Designing a minibinder against the archaeal UPF0201 protein Mpt1_c12220

The target is the archaeal UPF0201 protein Mpt1_c12220.

Target sequence: MVSVQITCPVYPSEDPEKVKDAILNIFPGASLETDDRWIRGEADTDKFYKLIRKQKILDSTRSMMFKGARGGRITLHLNKQVAVVGKISFTEPRTILGTITVTIECDDPEVLIDSIAPRTVDGEEV

Starting binder sequence: MRRRRRRRRYGAAALRALEEGRREFLKALRALLDIIADEETSPETKRLAIEAIRELIGLYREFVRELQ

A model of the two together, with the target as the first chain:
Amino acid sequence: MVSVQITCPVYPSEDPEKVKDAILNIFPGASLETDDRWIRGEADTDKFYKLIRKQKILDSTRSMMFKGARGGRITLHLNKQVAVVGKISFTEPRTILGTITVTIECDDPEVLIDSIAPRTVDGEEV
Amino acid sequence: MRRRRRRRRYGAAALRALEEGRREFLKALRALLDIIADEETSPETKRLAIEAIRELIGLYREFVRELQ
Repeated sequence: MVSVQITCPVYPSEDPEKVKDAILNIFPGASLETDDRWIRGEADTDKFYKLIRKQKILDSTRSMMFKGARGGRITLHLNKQVAVVGKISFTEPRTILGTITVTIECDDPEVLIDSIAPRTVDGEEV
Repeated sequence: MRRRRRRRRYGAAALRALEEGRREFLKALRALLDIIADEETSPETKRLAIEAIRELIGLYREFVRELQ
């Protein structure tokens, strides 16, 4: 069983609706609520899966997923300004610009990572 | 006994935060500029990327201001 949670801060200079739209560009099925300058919700990985292939960032995604794995949880951080244009850009966990935080809970992170972001050779899935 | 550090009580930590912030800003800016330069990017997406750059600059200026 895989569950995906989204959290993202909305800074005073940001429009909450634009931040939601940026998240929906990557996670279009997400159910998002805004609460006191934070957006939170549940999502799936369907479009995320497709975008990392289209952008040819499987190796980077795999590396980030392993780096963010703790027990049965994988945490990823995406730049929300780049998400505005429907693209994925990973950022550091402690970003000062605010990020889309994606928390994936699963039984076996290695199996899930291999499923979403398998190893590649010269950009080809193996 | 007097405080020696009137405006810089966070020296090395503040410098690291500034370095990290600059790196994150430039990475995001480069990604958005690459999108604008890409011939396959639609005019609507280019407009959104330009607006995203404006927002990014605003956030970065606020971050730098708060470290002073």

All structures and binding outcomes here are computed predictions, with no affinity measurements behind them.

1. E55D, in the binder's second helix, is predicted to improve binding. Glu55 has no consistent partner on the target, whereas Asp55 forms a salt bridge with the target's Lys18. The charge is the same, so the gain probably comes from placement: aspartate is one methylene shorter and less flexible, and seems to hold its carboxylate where the lysine can meet it. This variant becomes the parent, the best design so far and the base for further mutation.

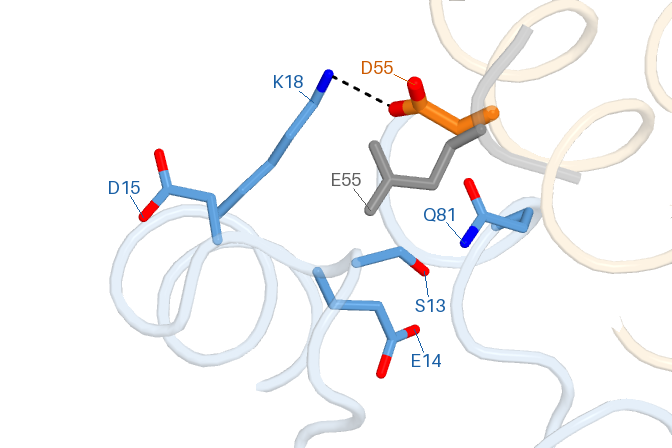
E55D near the target's Glu14, Lys18 and Gln81, with the old side chain in gray, the new one in orange and target residues in blue. The close-ups each come from a single predicted structure, whose polar contacts are dashed; the description keeps to bonds found in a majority of the models.

2. L32H, in the first helix, is predicted to bind far worse. Leu32 lies against the target's Val82 and Val85, and with histidine there the binder cannot be placed on the target with confidence. That leaves no new contacts to inspect, but a flat, polar imidazole is plausibly a poor match for these aliphatic side chains. The parent keeps Leu32.

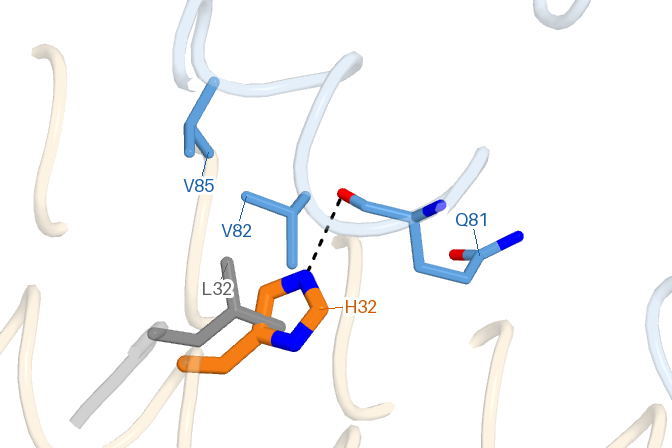
L32H beside the target's Gln81, Val82 and Val85.

3. D55I, in the second helix, is predicted to impair binding severely. Isoleucine cannot make the aspartate's salt bridge to the target's Lys18, and no reliable binding mode emerges. The missing bridge is unlikely to be the whole story, since the starting glutamate manages without it. A branched, nonpolar side chain may also be unwelcome so near a charged group. Asp55 stays.

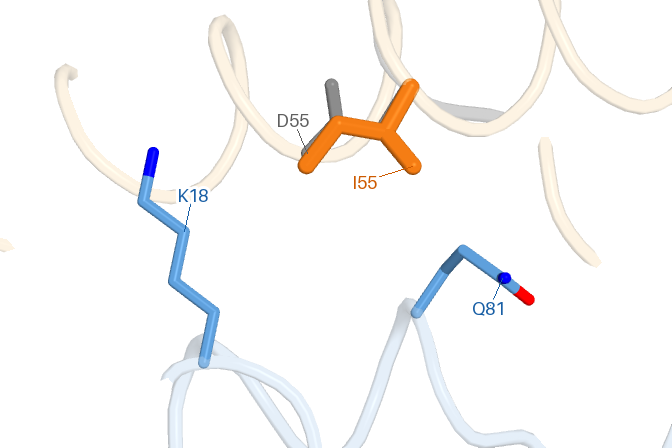
D55I with the target's Lys18 and Gln81.

4. With E20Q, in the first helix, the design is predicted to bind far better. Glu20 forms a salt bridge with the target's Arg94; Gln20 instead hydrogen-bonds to that residue's backbone and rests against the target's Ile96. Nearby, the binder's Glu24 leaves the target's Thr91 and gains both a backbone hydrogen bond and packing with Ile96. Farther off, the binder's Ala52 picks up the target's Val84, while its Ala31 eases away from Val82. The neutral amide, able to donate as well as accept hydrogen bonds, seems to seat the helix against this target loop better than the charge pair does. E20Q is carried forward.

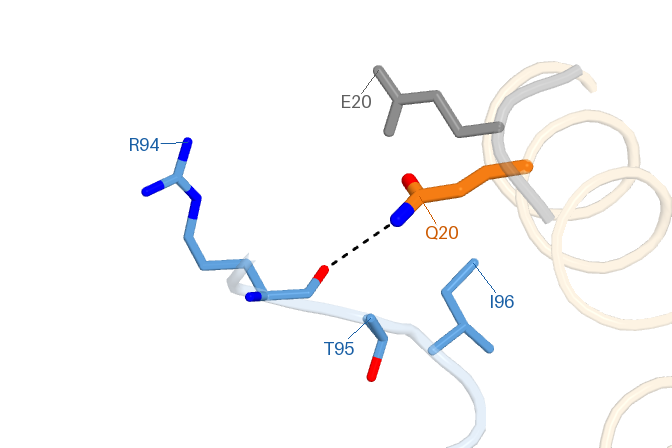
E20Q alongside the target's Arg94, Thr95 and Ile96.

5. A31M, also in the first helix, is predicted to bind much worse. Ala31 only grazes the target's Val82, while methionine lies against both Val82 and Ser89. The binder's Leu32 trades the target's Gln81 for Val85, and its Glu62 loses packing with the target's Ser13. These shifts suggest some movement of the binder in this parent, but do not clearly explain so large a penalty. The mutation is dropped.

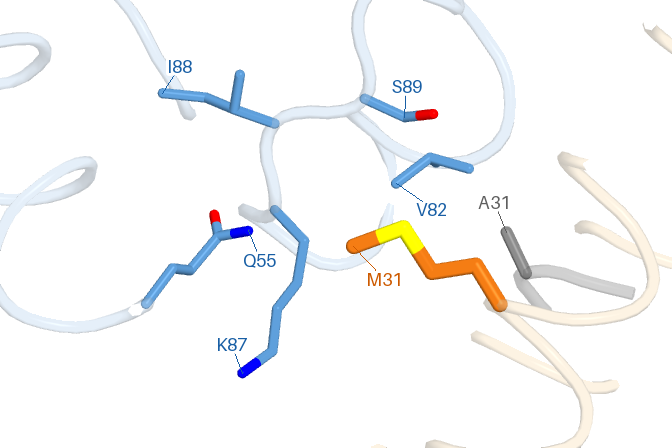
A31M among the target's Val82, Lys87 and Ser89.

6. E51D, in the second helix, leaves predicted binding essentially unchanged. Glutamate and aspartate both form a salt bridge with the target's Lys18. From this position, the flexible lysine can apparently meet a carboxylate on either length of side chain. With nothing gained, the parent retains Glu51.

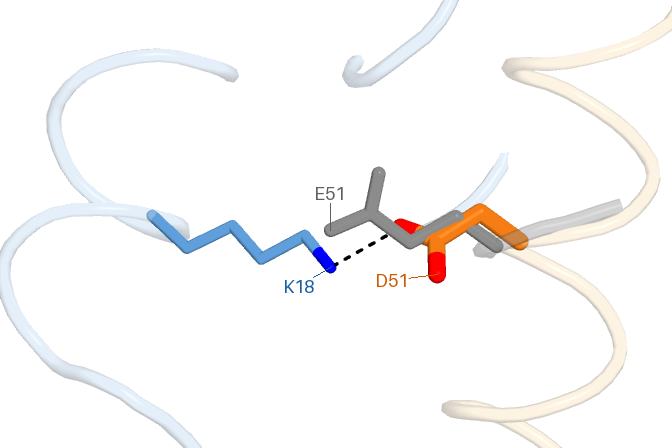
E51D next to the target's Lys18.

7. The second-helix mutation L59Q is predicted to impair binding greatly. Leu59 nestles against the target's Tyr11, Glu14 and Leu97. Glutamine replaces that packing with hydrogen bonds to the target's Glu14 and Gln81 and to the backbone of Leu97. The binder's Ile35 gains contact with the target's Val85, but its Glu62 loses both its packing and its hydrogen bonds with the target's Ser13. A buried amide has to give up its bonds to water, so the new hydrogen bonds probably do little to repay the loss of a well-fitted leucine. Leu59 is kept.

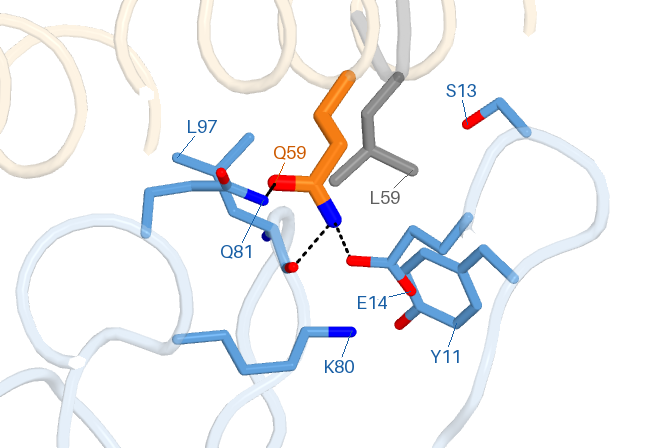
L59Q surrounded by the target's Tyr11, Ser13, Glu14, Gln81 and Leu97.

8. For F63H, late in the second helix, predicted binding is about the same. Histidine lies against the target's Ile96 and Leu97, just as phenylalanine does. A smaller, more polar ring evidently serves here, perhaps because a flat face is all this contact needs. The parent continues with Phe63.

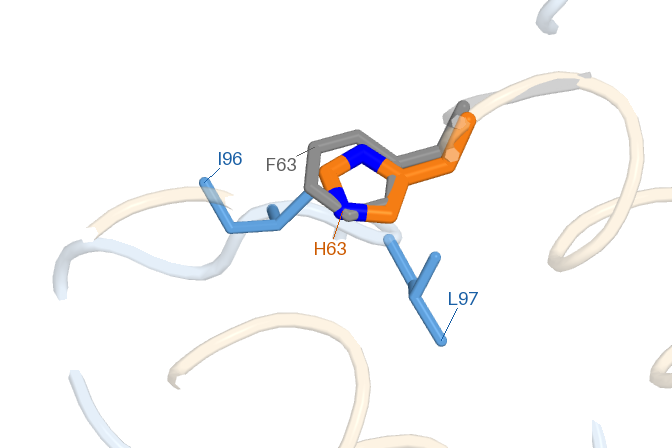
F63H against the target's Ile96 and Leu97.

9. K27L, in the first helix, makes no real difference to predicted binding. In this parent Lys27 merely brushes the target's Phe90, and leucine finds no lasting contact at all. The lysine's hydrogen bond to the Phe90 backbone, seen in the starting design, is already absent, so there appears to be little to lose. The mutation is not adopted.

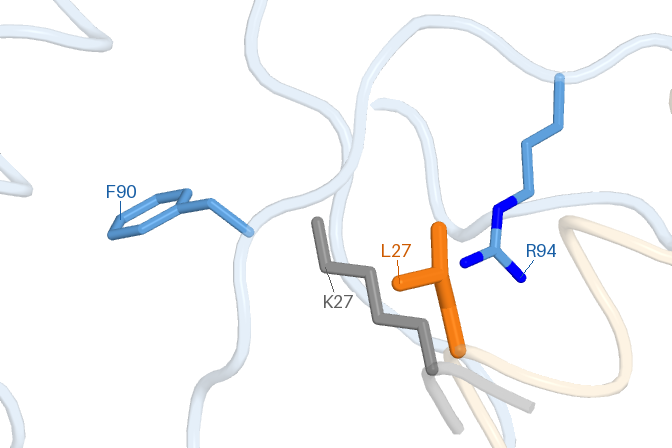
K27L near the target's Phe90 and Arg94.

10. F25M, in the same helix, is predicted to bind about as well as the parent. Both side chains make only glancing contact with the target's Leu97. Exchanging one large hydrophobic residue for another at the margin of the interface seems to matter little, and Phe25 remains.

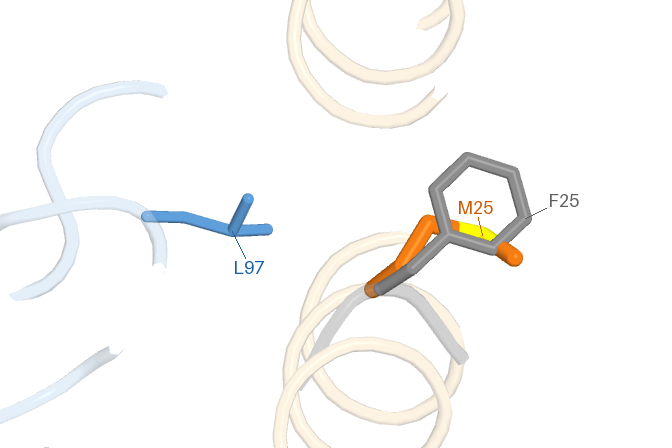
F25M with the target's Leu97.

11. T45M, early in the second helix, has no appreciable effect on predicted binding. Thr45 is just within reach of the target's Val85, and the longer methionine makes fuller contact with it. The added hydrophobic contact may be too peripheral to count, or may be offset by the cost of ordering a flexible side chain. Thr45 is retained.

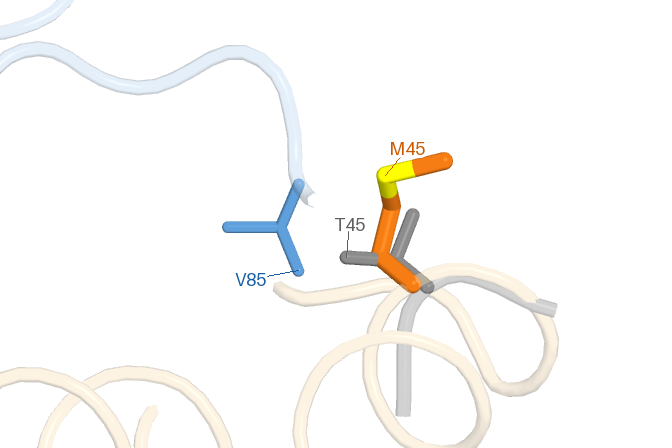
T45M beside the target's Val85.

12. E24D, in the first helix, is predicted to bind worse. Glu24 runs along the target's Thr95, Ile96 and Leu97 and hydrogen-bonds to the backbone of Ile96 and Leu97. Aspartate still meets Thr95 and Leu97 and keeps the bond to Ile96, but loses the packing with Ile96 and the bond to Leu97. The second helix suffers too: the binder's Glu51 loses its salt bridge to Lys18, Glu62 its bond to the Ser13 backbone, and Phe63 its contact with Leu97. The shorter side chain probably cannot engage the loop fully, and may pull the binder out of position in reaching it. Glu24 stays.

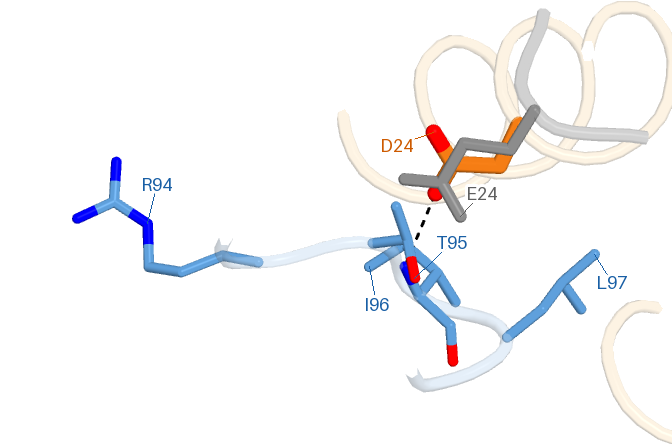
E24D along the target's Thr95, Ile96 and Leu97.

13. E24L, at the same position, is predicted to bind far worse. Leucine's side chain cannot hydrogen-bond to the backbone of the target's Ile96 or Leu97, and it settles against the target's Glu92 and Thr95 instead. The binder's Gln20 also turns to Glu92, forming a hydrogen bond there and abandoning Arg94 and Ile96, while its Leu59 loses the target's Leu97. Taken with the aspartate variant, this suggests that a carboxylate at glutamate's reach anchors the loop and supports the contacts around it. The parent is unchanged.

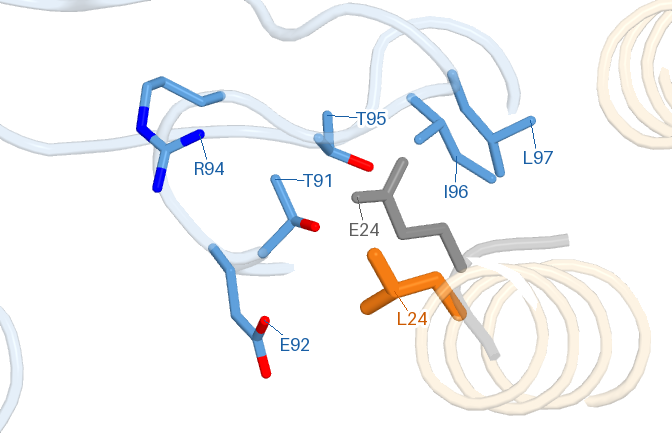
E24L with the target's Glu92, Thr95, Ile96 and Leu97.

14. A28T, in the first helix, is predicted to bind better. Ala28 scarcely reaches the target's Asn79, whereas threonine hydrogen-bonds to it and fits against the target's Gln81. Its hydroxyl and methyl groups appear well suited to a small space bordered by amide side chains. Elsewhere the binder's Thr45 gains contact with Val85, while its Leu32 loses Gln81 and its Phe63 loses Leu97, evidently an acceptable exchange. Thr28 joins Gln20 and Asp55 in the new parent.

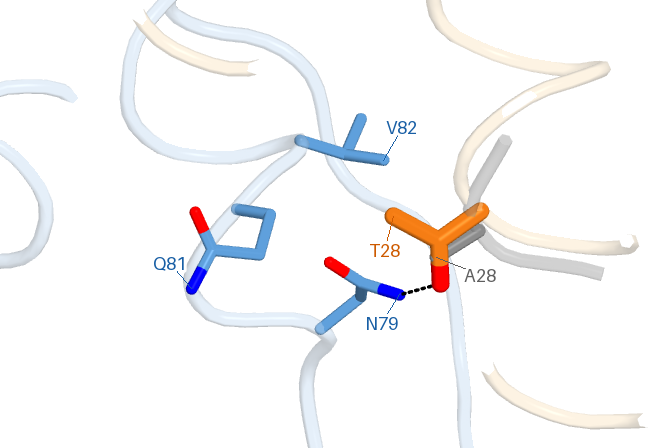
A28T beside the target's Asn79, Gln81 and Val82.

15. L59I, in the second helix, is predicted to impair binding. Isoleucine touches the same target residues as leucine, Tyr11, Glu14 and Leu97, and the only contact lost is the packing of the binder's Glu62 with the target's Ser13. That offers little explanation, though branching closer to the backbone may fit the site or the helix less well. Hydrophobicity alone seems insufficient here, and Leu59 is kept.

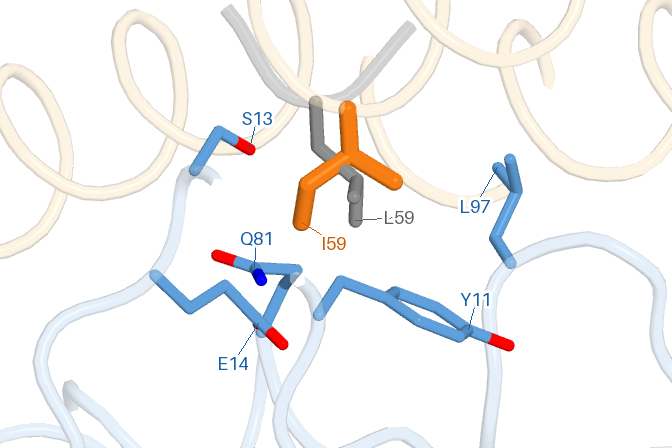
L59I among the target's Tyr11, Ser13, Glu14 and Leu97.

16. A31M, now made in the first helix of the Thr28 parent, leaves predicted binding about the same. As in variant 5, methionine extends alanine's faint contact with the target's Val82 into packing with Val82 and Ser89, but this time the other contacts hold. The two parents differ only at position 28, so Thr28 may steady the binder enough to accommodate the larger residue. Methionine helps in neither setting, and Ala31 remains.

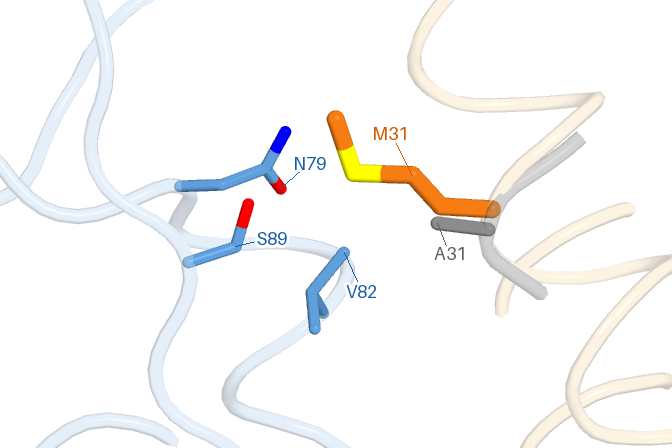
A31M near the target's Asn79, Val82 and Ser89.

17. I35V, toward the end of the first helix, is predicted to bind much like the parent. Ile35 leans against the target's Lys87, and valine touches both Lys87 and Val85. The binder's Leu32 also gains Val85, while its Glu62 loses packing with the target's Pro12 and Ser13. The changes may roughly cancel, with either branched aliphatic residue adequate at this position. Ile35 is retained.

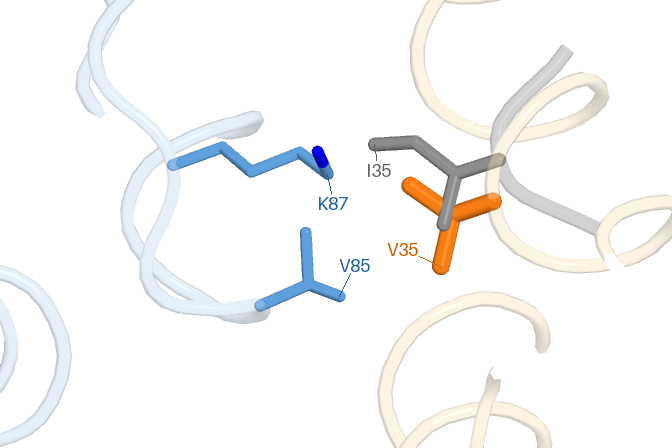
I35V against the target's Val85 and Lys87.

The best design overall is variant 14, which carries E20Q, A28T and E55D. It is predicted to bind far better than the starting design, and its interface is modelled with confidence.

Final binder sequence: MRRRRRRRRYGAAALRALEQGRREFLKTLRALLDIIADEETSPETKRLAIEAIRDLIGLYREFVRELQ

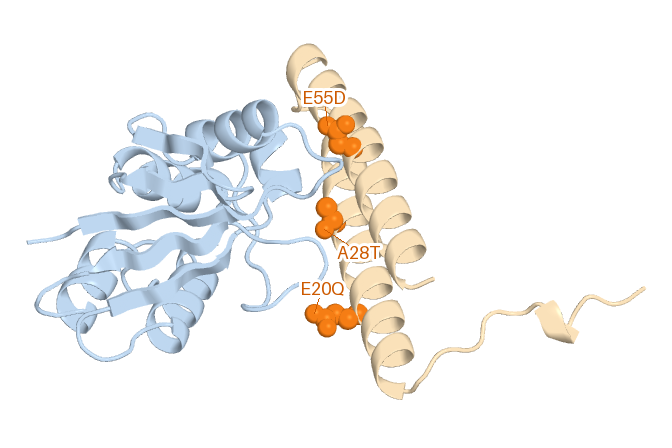
The whole final complex, with the target in pale blue, the binder in pale orange and the side chains that differ from the start as orange spheres.

On the binder's first helix, the predictions favor polar side chains that fit the target closely. Glutamine at 20 and glutamate at 24 hydrogen-bond to the backbone of the target's Arg94–Leu97 loop, and threonine at 28 engages the target's Asn79 and Gln81. Position 32 favors leucine against the target's Val82, while position 35 accepts isoleucine or valine against Lys87.

On the second helix, they favor acidic residues facing the target's Lys18: aspartate at 55, and either aspartate or glutamate at 51. Position 59 prefers leucine between the target's Tyr11, Glu14 and Leu97, and position 63 takes either ring tested against Ile96. The binder's Thr45, Ala52, Leu56 and Glu62 complete the interface, meeting the target's Val85, Val84, Gln81 and Pro12–Ser13 respectively, although the preferences at 52, 56 and 62 are untested.

The predictions argue against shortening Glu24, putting a hydrophobic residue at 24 or 55, putting a polar one at 32 or 59, or changing the branching of Leu59. Methionine at 31 is neutral at best, and the hydrophobic substitutions at 25, 27 and 45 bring no predicted gain. Added contacts alone do not make a better design here; the favored side chains have the length and chemistry to meet a particular target group while leaving the main anchors in place.